# Mutating a minibinder against a thymidylate kinase-like protein

The target is a thymidylate kinase-like domain-containing protein from Candidatus Falkowbacteria.

Target sequence: MSKSNKHLFIVIEGVDGSGKTTVGEKLAEEINAVFYQTPSKFWRKKRNIVENSNVVIRFFYYFIATIFSTVEIRKILKTESVICDRYVYSTWAYHIVYGFSLLRFVSPFLIFYAFQKPDKAYYLYVSRTERENRISNRSKNTLKDRDSDTLKKTQEEFIKFSDLVIIDTSNINVEKVVNLITKDLGSGK

Starting binder sequence: QEKVSLEELRRRLRRFIARLLERIADTGSPDIEREARKFLEADIDDPDFLKDFMGFAFDVFARAAANNPDFADDNDDLFDEFFELLIAFYEYRQ

Co-folded model of the target and the binder:
């Protein structure tokens, strides 16, 4: 069956150490899509204003930044496909874990009114053991898993989104992950 | 920073609202202007004030972004002021 001739909006989510950005960049090259990161460069500069503030303020910062990203992505989609490195799923999952507990009781209603729905969204799962191995194999300036409970809780929140397709990256390389996603995109209609 | 007075909060809120309405004048509606003015007269100590203000701002920014994708870049100072104002509100209410 031939694919639709519409442009695809694809989201890649994952924790640090999952290979998310590298997978997203390679996938964008493979399907001739624009690689887009949230929050945008403009909004990342504003993070300094809010980074030491209350978690509710940080949550709204990320939601507002993602609204502007959604509009920009929608315009790009008129002519090109988009691979988006992090999206509203990150905003939701991380802020629940880092203390905005009342968010658990809010419907993702804001997602439906404010955000472009992706055609496909993938979560790049990595086991704690594999993440630690990737970190320990990096000499100097290694990222360390500072809170294994936080990592576990974060991945549990991501898995709750029924529209995230889980890809376990623990024992496969980036090229294999890209091939799995490309195959999945080709089989969808 | 720290403890802004209620008087200073009202002054900052008034300034922000005026600048917001100016920056959306070509896309705003009379309803947006009327809603914005309610916050100028609202009781800042109302438990719902900050939630309502953030919801209003979210709606206005979503509409502005839909009309002009460059709105954030064109209004850098407005967003700095907005977040600084939110932080001041939270610090005041502690």
């Amino acid at each position: 069956m031939s694919k639709s001739n519409k442009h695809l909006f694809i989201v890649i989510e994952g924790v640090d150490g999952s290979g998310k950005t590298t997978v997203g960049e390679k996938l964008a090259e493979e399907i001739n899509a624009v690689f887009y990161q949230t929050p945008s460069k403009f909004w990342r500069k504003k993070r300094n204003i809010v980074e030491n503030s209350n978690v509710v303020i940080r949550f709204f910062y990320y939601f507002i930044a993602t609204i502007f990203s959604t509009v920009e992505i929608r315009k790009i989609l008129k002519t090109e496909s988009v691979i988006c490195d992090r999206y509203v799923y990150s905003t939701w999952a991380y802020h629940i874990v880092y203390g905005f507990s009342l968010l658990r009781f809010v419907s993702p209603f804001l997602i439906f009114y404010a955000f472009q729905k992706p055609d496909k969204a993938y979560y790049l799962y990595v086991s704690r053991t594999e993440r630690e191995n990737r970190i320990s194999n990096r000499s100097k300036n290694t990222l360390k898993d500072r809170d294994s409970d936080t990592l576990k809780k974060t991945q549990e929140e991501f898995i709750k989104f029924s529209d995230l397709v889980i890809i376990d990256t623990s024992n496969i390389n980036v090229e294999k992950v890209v091939n799995l996603i490309t195959k999945d995109l080709g089989s969808g209609k | 920073q720290e403890k802004v007075s209620l008087e200073e909060l009202r002054r900052r809120l008034r300034r922000f609202i005026a600048r917001l309405l100016e920056r959306i004048a070509d896309t705003g509606s009379p309803d947006i202007e009327r809603e914005a003015r309610k916050f100028l007269e609202a009781d800042i100590d109302d438990p719902d004030f900050l939630k309502d203000f953030m919801g209003f701002a979210f709606d206005v920014f979503a509409r502005a972004a839909a009309n002009n994708p460059d709105f954030a870049d064109d209004n850098d100072d407005l967003f700095d002021e907005f977040f600084e104002l939110l932080i001041a509100f939270y610090e005041y209410r502690q």

Every structure and outcome here is a model's prediction, and none has been checked by experiment.

## 1. A57M

Q: The binder's A57 sits in helix 3 and makes no steady contact with the target. Is the A57M variant predicted to lose affinity?

A: No, it gains predicted affinity, and A57M is carried forward in the running best. M57 has no steady contact either, although the binder's A62 now meets the target's I67. The methionine may help settle helix 3, but the contacts offer no direct explanation.

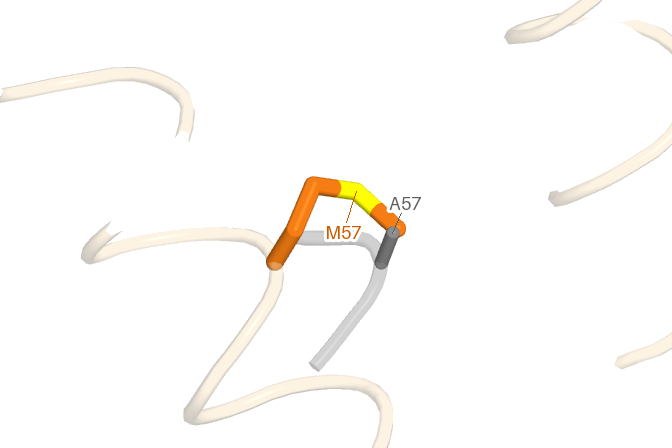
A57M, with the old side chain in gray and the new in orange; target residues, blue in these close-ups, are too distant to be drawn here. The close-ups each come from a single predicted structure, whose polar contacts are dashed; the text follows the consensus of the predictions, so the two can differ.

## 2. F61D, A65L and F79L

Q: In the binder's helix 3, F61 rests on the target's I64 and A65 on its F68. F79, in helix 4, lies against the target's W43, K46 and F68. How would you rate F61D, A65L and F79L together: helpful, harmful or neutral?

A: Very harmful, by prediction, and the running best stands. The model can no longer place the binder with confidence. A charge against isoleucine, extra bulk at 65 and the loss of a ring at 79 are all plausible causes, which this variant cannot separate.

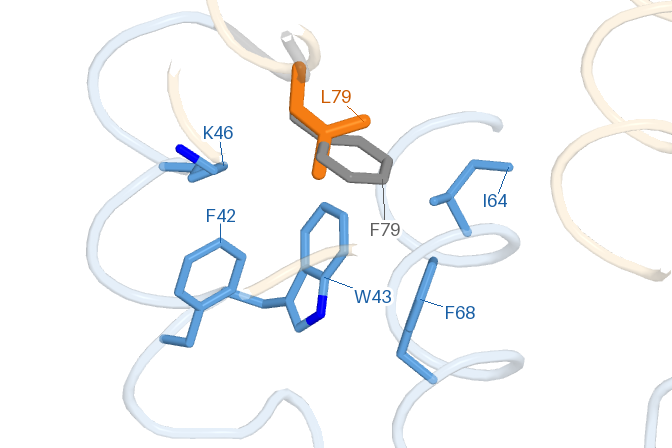
F79L near the target's F42, W43, K46, I64 and F68, with the variant laid onto the earlier design's pose.

## 3. F83Q

Q: The binder's F83, in helix 4, nestles among the target's W43, V50 and Y61. Would you expect F83Q to make the binder stick better?

A: No, predicted binding is far worse, and F83 stays. No reliable bound arrangement emerges. These target side chains form a largely hydrophobic, aromatic patch, and glutamine probably fails to replace the broad nonpolar face that phenylalanine lays against it.

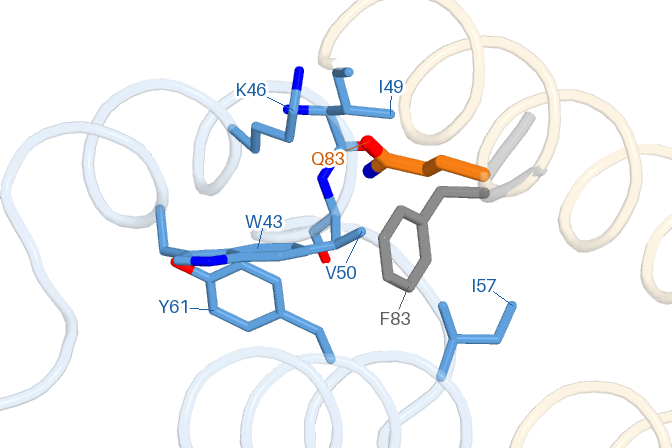
F83Q laid onto the earlier design's pose, with the target's W43, K46, I49, V50, I57 and Y61.

## 4. F58I

Q: From helix 3, the binder's F58 reaches the target's F60, F63, I67, V106, L110 and F115. Does F58I cost predicted affinity?

A: No, predicted affinity is about preserved, and the running best keeps F58. Isoleucine retains only the target's F60 and F63. The binder's F61 picks up the target's F68, while its A62 loses I67. A smaller hydrophobic side chain seems sufficient here, so the ring's outlying contacts may be worth little.

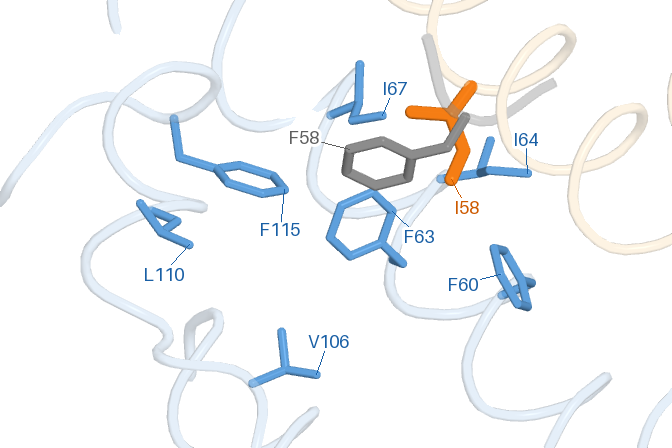
F58I beside the target's F60, F63, I64, I67, V106, L110 and F115.

## 5. A65L

Q: The binder's A65 sets its methyl group against the target's F68. Taken alone, does A65L help, hurt or make no difference?

A: It hurts badly in the prediction and is dropped. The binder is left without a dependable position on the target. Leucine suits an aromatic partner chemically, so the likely problem is room: helix 3 may pass too close to accommodate it. This mutation could by itself account for the result of variant 2, which leaves F61D and F79L unjudged.

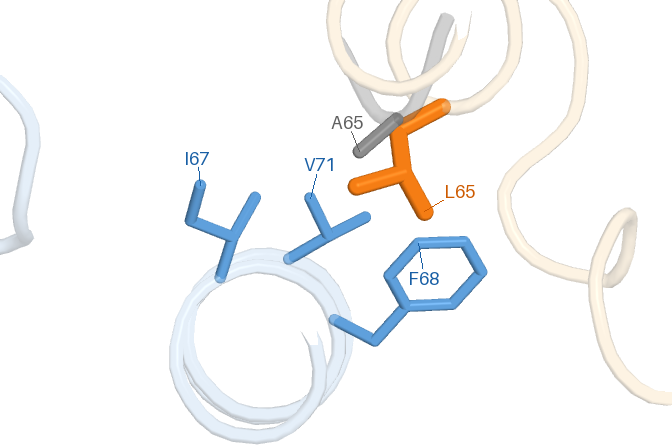
A65L with the target's I67, F68 and V71.

## 6. L86N

Q: On helix 4, the binder's L86 leans against the target's I57 and F60. Should L86N tighten binding in the model?

A: No, modelled binding gets worse, so L86 remains. Asparagine only grazes the target's I57 and leaves F60 altogether. It is close to leucine in size but polar, and these greasy side chains offer its amide no hydrogen-bond partner, which probably explains the loss.

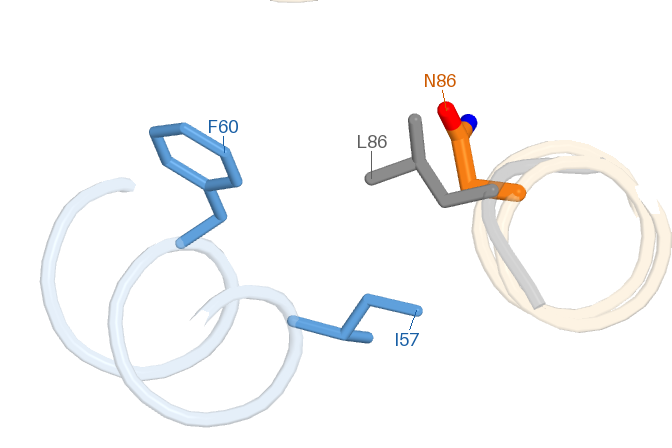
L86N next to the target's I57 and F60.

## 7. F83M

Q: Return to the binder's F83 and its partners on the target, W43, V50 and Y61. Is the F83M variant expected to lose affinity?

A: Yes, much of the predicted affinity is lost, and the running best is unchanged. As with glutamine, the model finds no convincing way to dock the binder. Methionine is hydrophobic, so being nonpolar is apparently not enough. The site seems to need the flat, rigid shape of a ring.

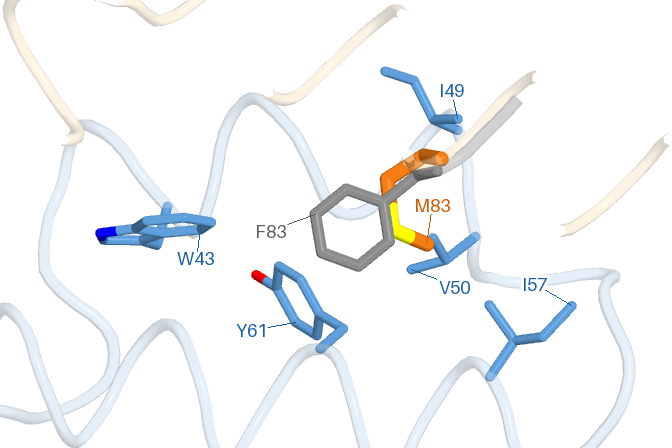
F83M laid onto the earlier design's pose, among the target's W43, I49, V50, I57 and Y61.

## 8. A65S

Q: The binder's A65 still faces the target's F68 from helix 3. What is your rating for A65S: helps, hurts or neutral?

A: It hurts predicted binding, though less than leucine does, and alanine stays. Serine keeps the target's F68 and adds V71, while the binder's A62 loses the target's I67. A hydroxyl is probably costly to bury in such nonpolar surroundings. Together, leucine and serine suggest that this position needs to be both small and nonpolar.

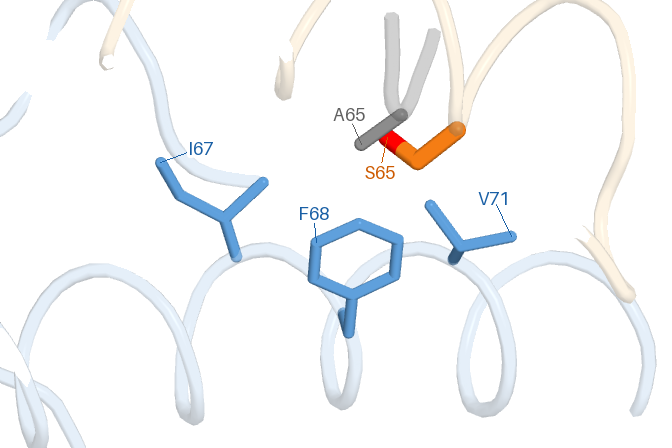
A65S with the target's I67, F68 and V71.

## 9. D73E

Q: The binder's D73, in the loop between helices 3 and 4, only brushes the target's F42. Do you expect D73E to improve binding?

A: Yes, predicted binding improves greatly, and D73E joins A57M in the running best. E73 now lies properly against the target's F42. The charge is unchanged, but the extra methylene probably lets the side chain's nonpolar stem cover the ring while the carboxylate stays in water.

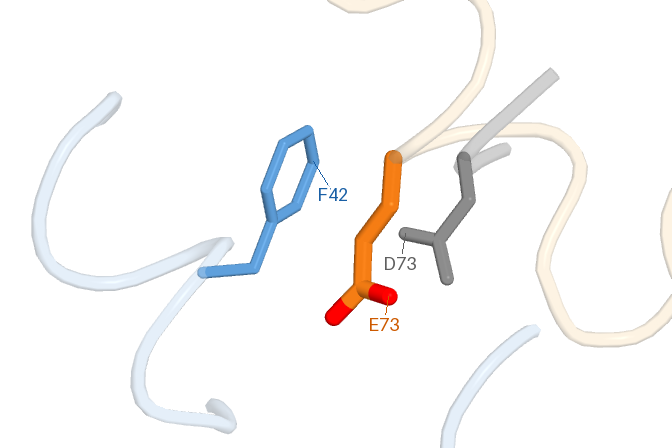
D73E beside the target's F42.

## 10. F61I, F79M and D80S

Q: The binder's F61 touches the target's I64, and its F79 touches W43, K46 and F68. Its D80, in helix 4, forms a salt bridge with the target's K46 and contacts I49. Do F61I, F79M and D80S together lower predicted affinity?

A: No, predicted affinity holds about level, and none is carried forward. I61 reaches the target's I64 and F68, M79 keeps only W43, and S80 hydrogen-bonds to K46. Elsewhere, the binder's F58 gains the target's L110, its L86 loses I57 and its Y90 loses V56.

Each replacement preserves the broad hydrophobic or polar character of its position, which may be why the set is tolerated. Individual gains and losses could also be cancelling.

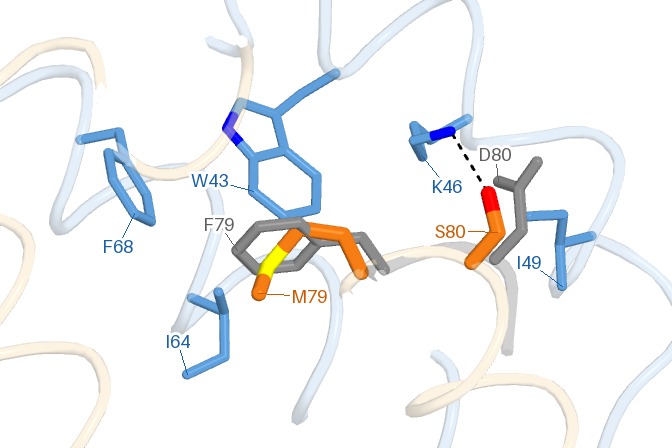
F79M and D80S with the target's W43, K46, I49, I64 and F68.

## 11. A62K, A72D and Y90D

Q: The binder's A62, in helix 3, now just skims the target's I67. Its loop residue A72 sits against the target's F42, W43 and F68, and its Y90, in helix 4, against N54, V56 and I57. Are A62K, A72D and Y90D together helpful, harmful or neutral?

A: Helpful, the prediction says, and all three enter the running best. K62 makes only glancing contact with the target's I67 and A114. D72 keeps alanine's aromatic partners and adds a hydrogen bond to W43. D90 gives up V56, stays against I57 and hydrogen-bonds to the target's loop residue N54. The binder's F83 also gains the target's F60, while its K51 loses F105.

Tryptophan's ring NH and asparagine's amide are both good donors for a carboxylate, so the new hydrogen bonds are a plausible source of the gain. No single mutation can be given the credit, however.

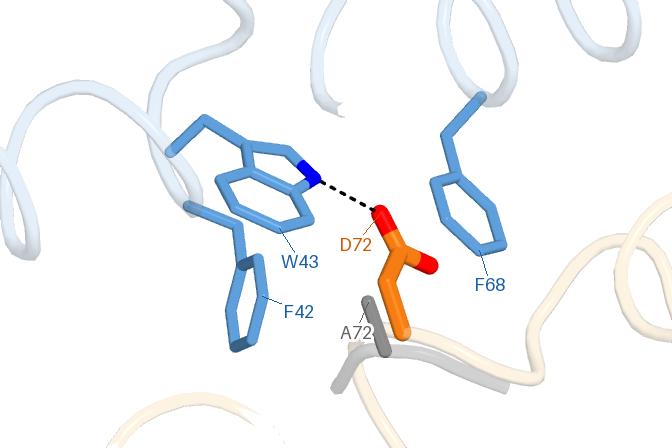
A72D with the target's F42, W43 and F68.

## 12. P69A

Q: The binder's P69, in the loop after helix 3, rests on the target's V71. Would P69A give the binder a firmer predicted hold?

A: No, predicted binding stays roughly where it is, and P69 is retained. Alanine comes only lightly against the target's F68, V71 and K75. Neither proline's closer contact nor its stiffening of the loop appears to be essential.

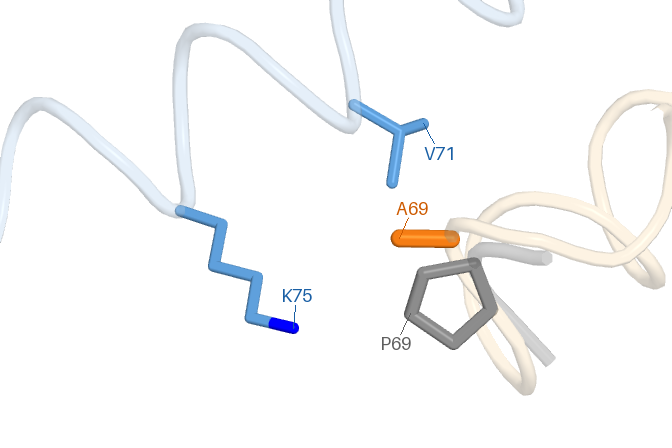
P69A near the target's V71 and K75.

## 13. A65R, P69F and I87V

Q: The binder's A65 meets the target's F68 and its P69 meets V71. Its I87, in helix 4, contacts the target's I49, S53 and I57. Is a variant with A65R, P69F and I87V predicted to lose affinity?

A: Yes, the predicted loss is large, and the set is discarded. R65 leaves the target's F68 for I67 and A114, hydrogen-bonding to T70 and to the backbone of A114. F69 hardly reaches V71, and V87 lies against I49 and V50.

The changes spread. The binder's D76 gains a salt bridge with the target's K45, its F79 gains F42 and its E84 gains I49. Meanwhile its F58 loses I67, and its D72 loses both F42 and the hydrogen bond to W43. This suggests a shifted binder whose new contacts do not repay the old ones. Bulk at 65 is a natural suspect after A65L, but the other two mutations may contribute.

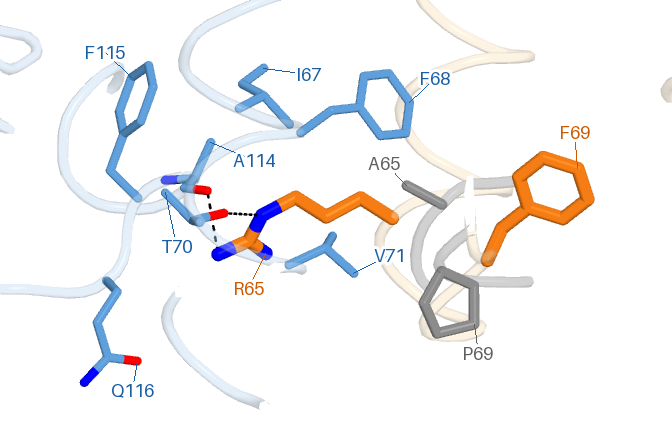
A65R and P69F with the target's I67, F68, T70, V71, A114, F115 and Q116.

## 14. F83Y

Q: The binder's F83 now contacts the target's W43, V50, F60 and Y61. How do you rate F83Y: helps, hurts or neutral?

A: It hurts modelled binding, though less severely than glutamine or methionine, and F83 is kept. Tyrosine has the same partners, but the target's K46 loses its contact with the binder's F79 and the backbone hydrogen bond it shares with the binder's D76. The ring probably preserves the overall fit, while the added hydroxyl may nudge helix 4 out of place.

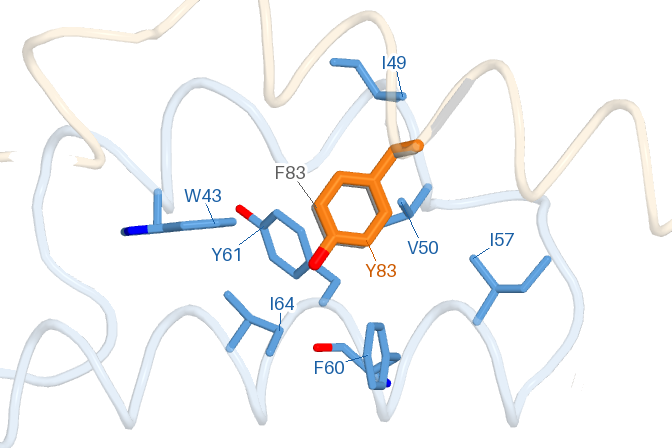
F83Y among the target's W43, I49, V50, I57, F60, Y61 and I64.

## 15. D72E, F83A and D90E

Q: The binder's D72 lies against the target's F42, W43 and F68, with a hydrogen bond to W43. Its F83 sits among W43, V50, F60 and Y61, and its D90 hydrogen-bonds to N54 and touches I57. Would you expect D72E, F83A and D90E to strengthen binding?

A: No, predicted binding is far worse, and the running best stands. The model cannot settle on a trustworthy complex. Removing the ring at 83 is the likeliest cause, given the other substitutions there, although the longer acidic side chains are not tested separately.

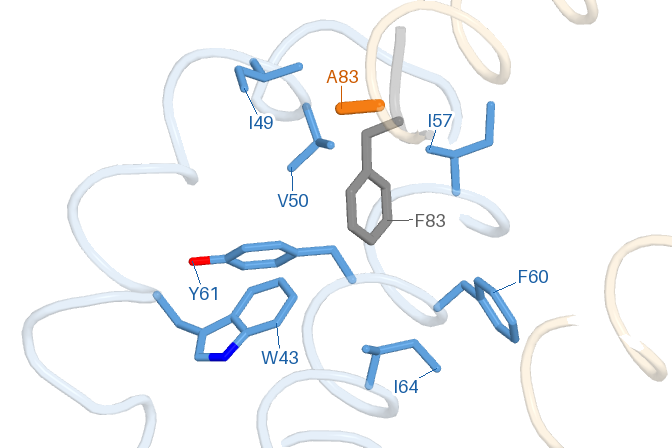
F83A laid onto the earlier design's pose, with the target's W43, I49, V50, I57, F60, Y61 and I64.

## What this target asks of a binder

The best design overall is variant 11, which carries A57M, A62K, A72D, D73E and Y90D. It is predicted to bind far better than the starting design, and its interface is modelled with confidence.

Final binder sequence: QEKVSLEELRRRLRRFIARLLERIADTGSPDIEREARKFLEADIDDPDFLKDFMGFMFDVFKRAAANNPDFDEDNDDLFDEFFELLIAFDEYRQ

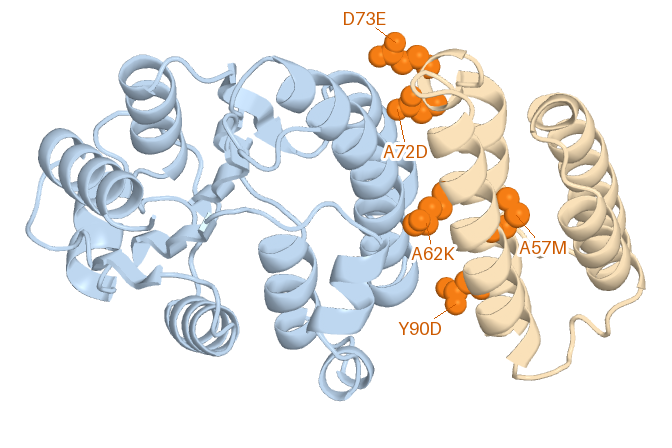
The whole final complex, with the target in pale blue, the binder in pale orange and side chains that differ from the start as orange spheres.

The predictions favor a hydrophobic core laid across the target's helices by binder helices 3 and 4. The binder's position 83 does best as phenylalanine, among the target's W43, V50, F60 and Y61. Position 65 does best as alanine, against the target's F68, and 86 prefers leucine to asparagine beside the target's F60. Binder positions 58, 61 and 79 also carry this core but accept other hydrophobic side chains, the last two tested only in combination. Position 69 tolerates alanine, and methionine is favored at 57 without steadily touching the target.

Around that core, the predictions favor well-placed acidic residues on the binder. Glutamate at 73, against the target's F42, gives the clearest single gain. Aspartates at 72 and 90 hydrogen-bond to the target's W43 and N54, though their benefit is seen only jointly and with K62. The binder's D76 and D80 pair with the target's K46, and serine can stand in at 80 in the one combination tried.

By these predictions, the things to avoid are bulk at binder position 65, polar groups at 65 or 86, and either losing the ring or adding a hydroxyl at 83.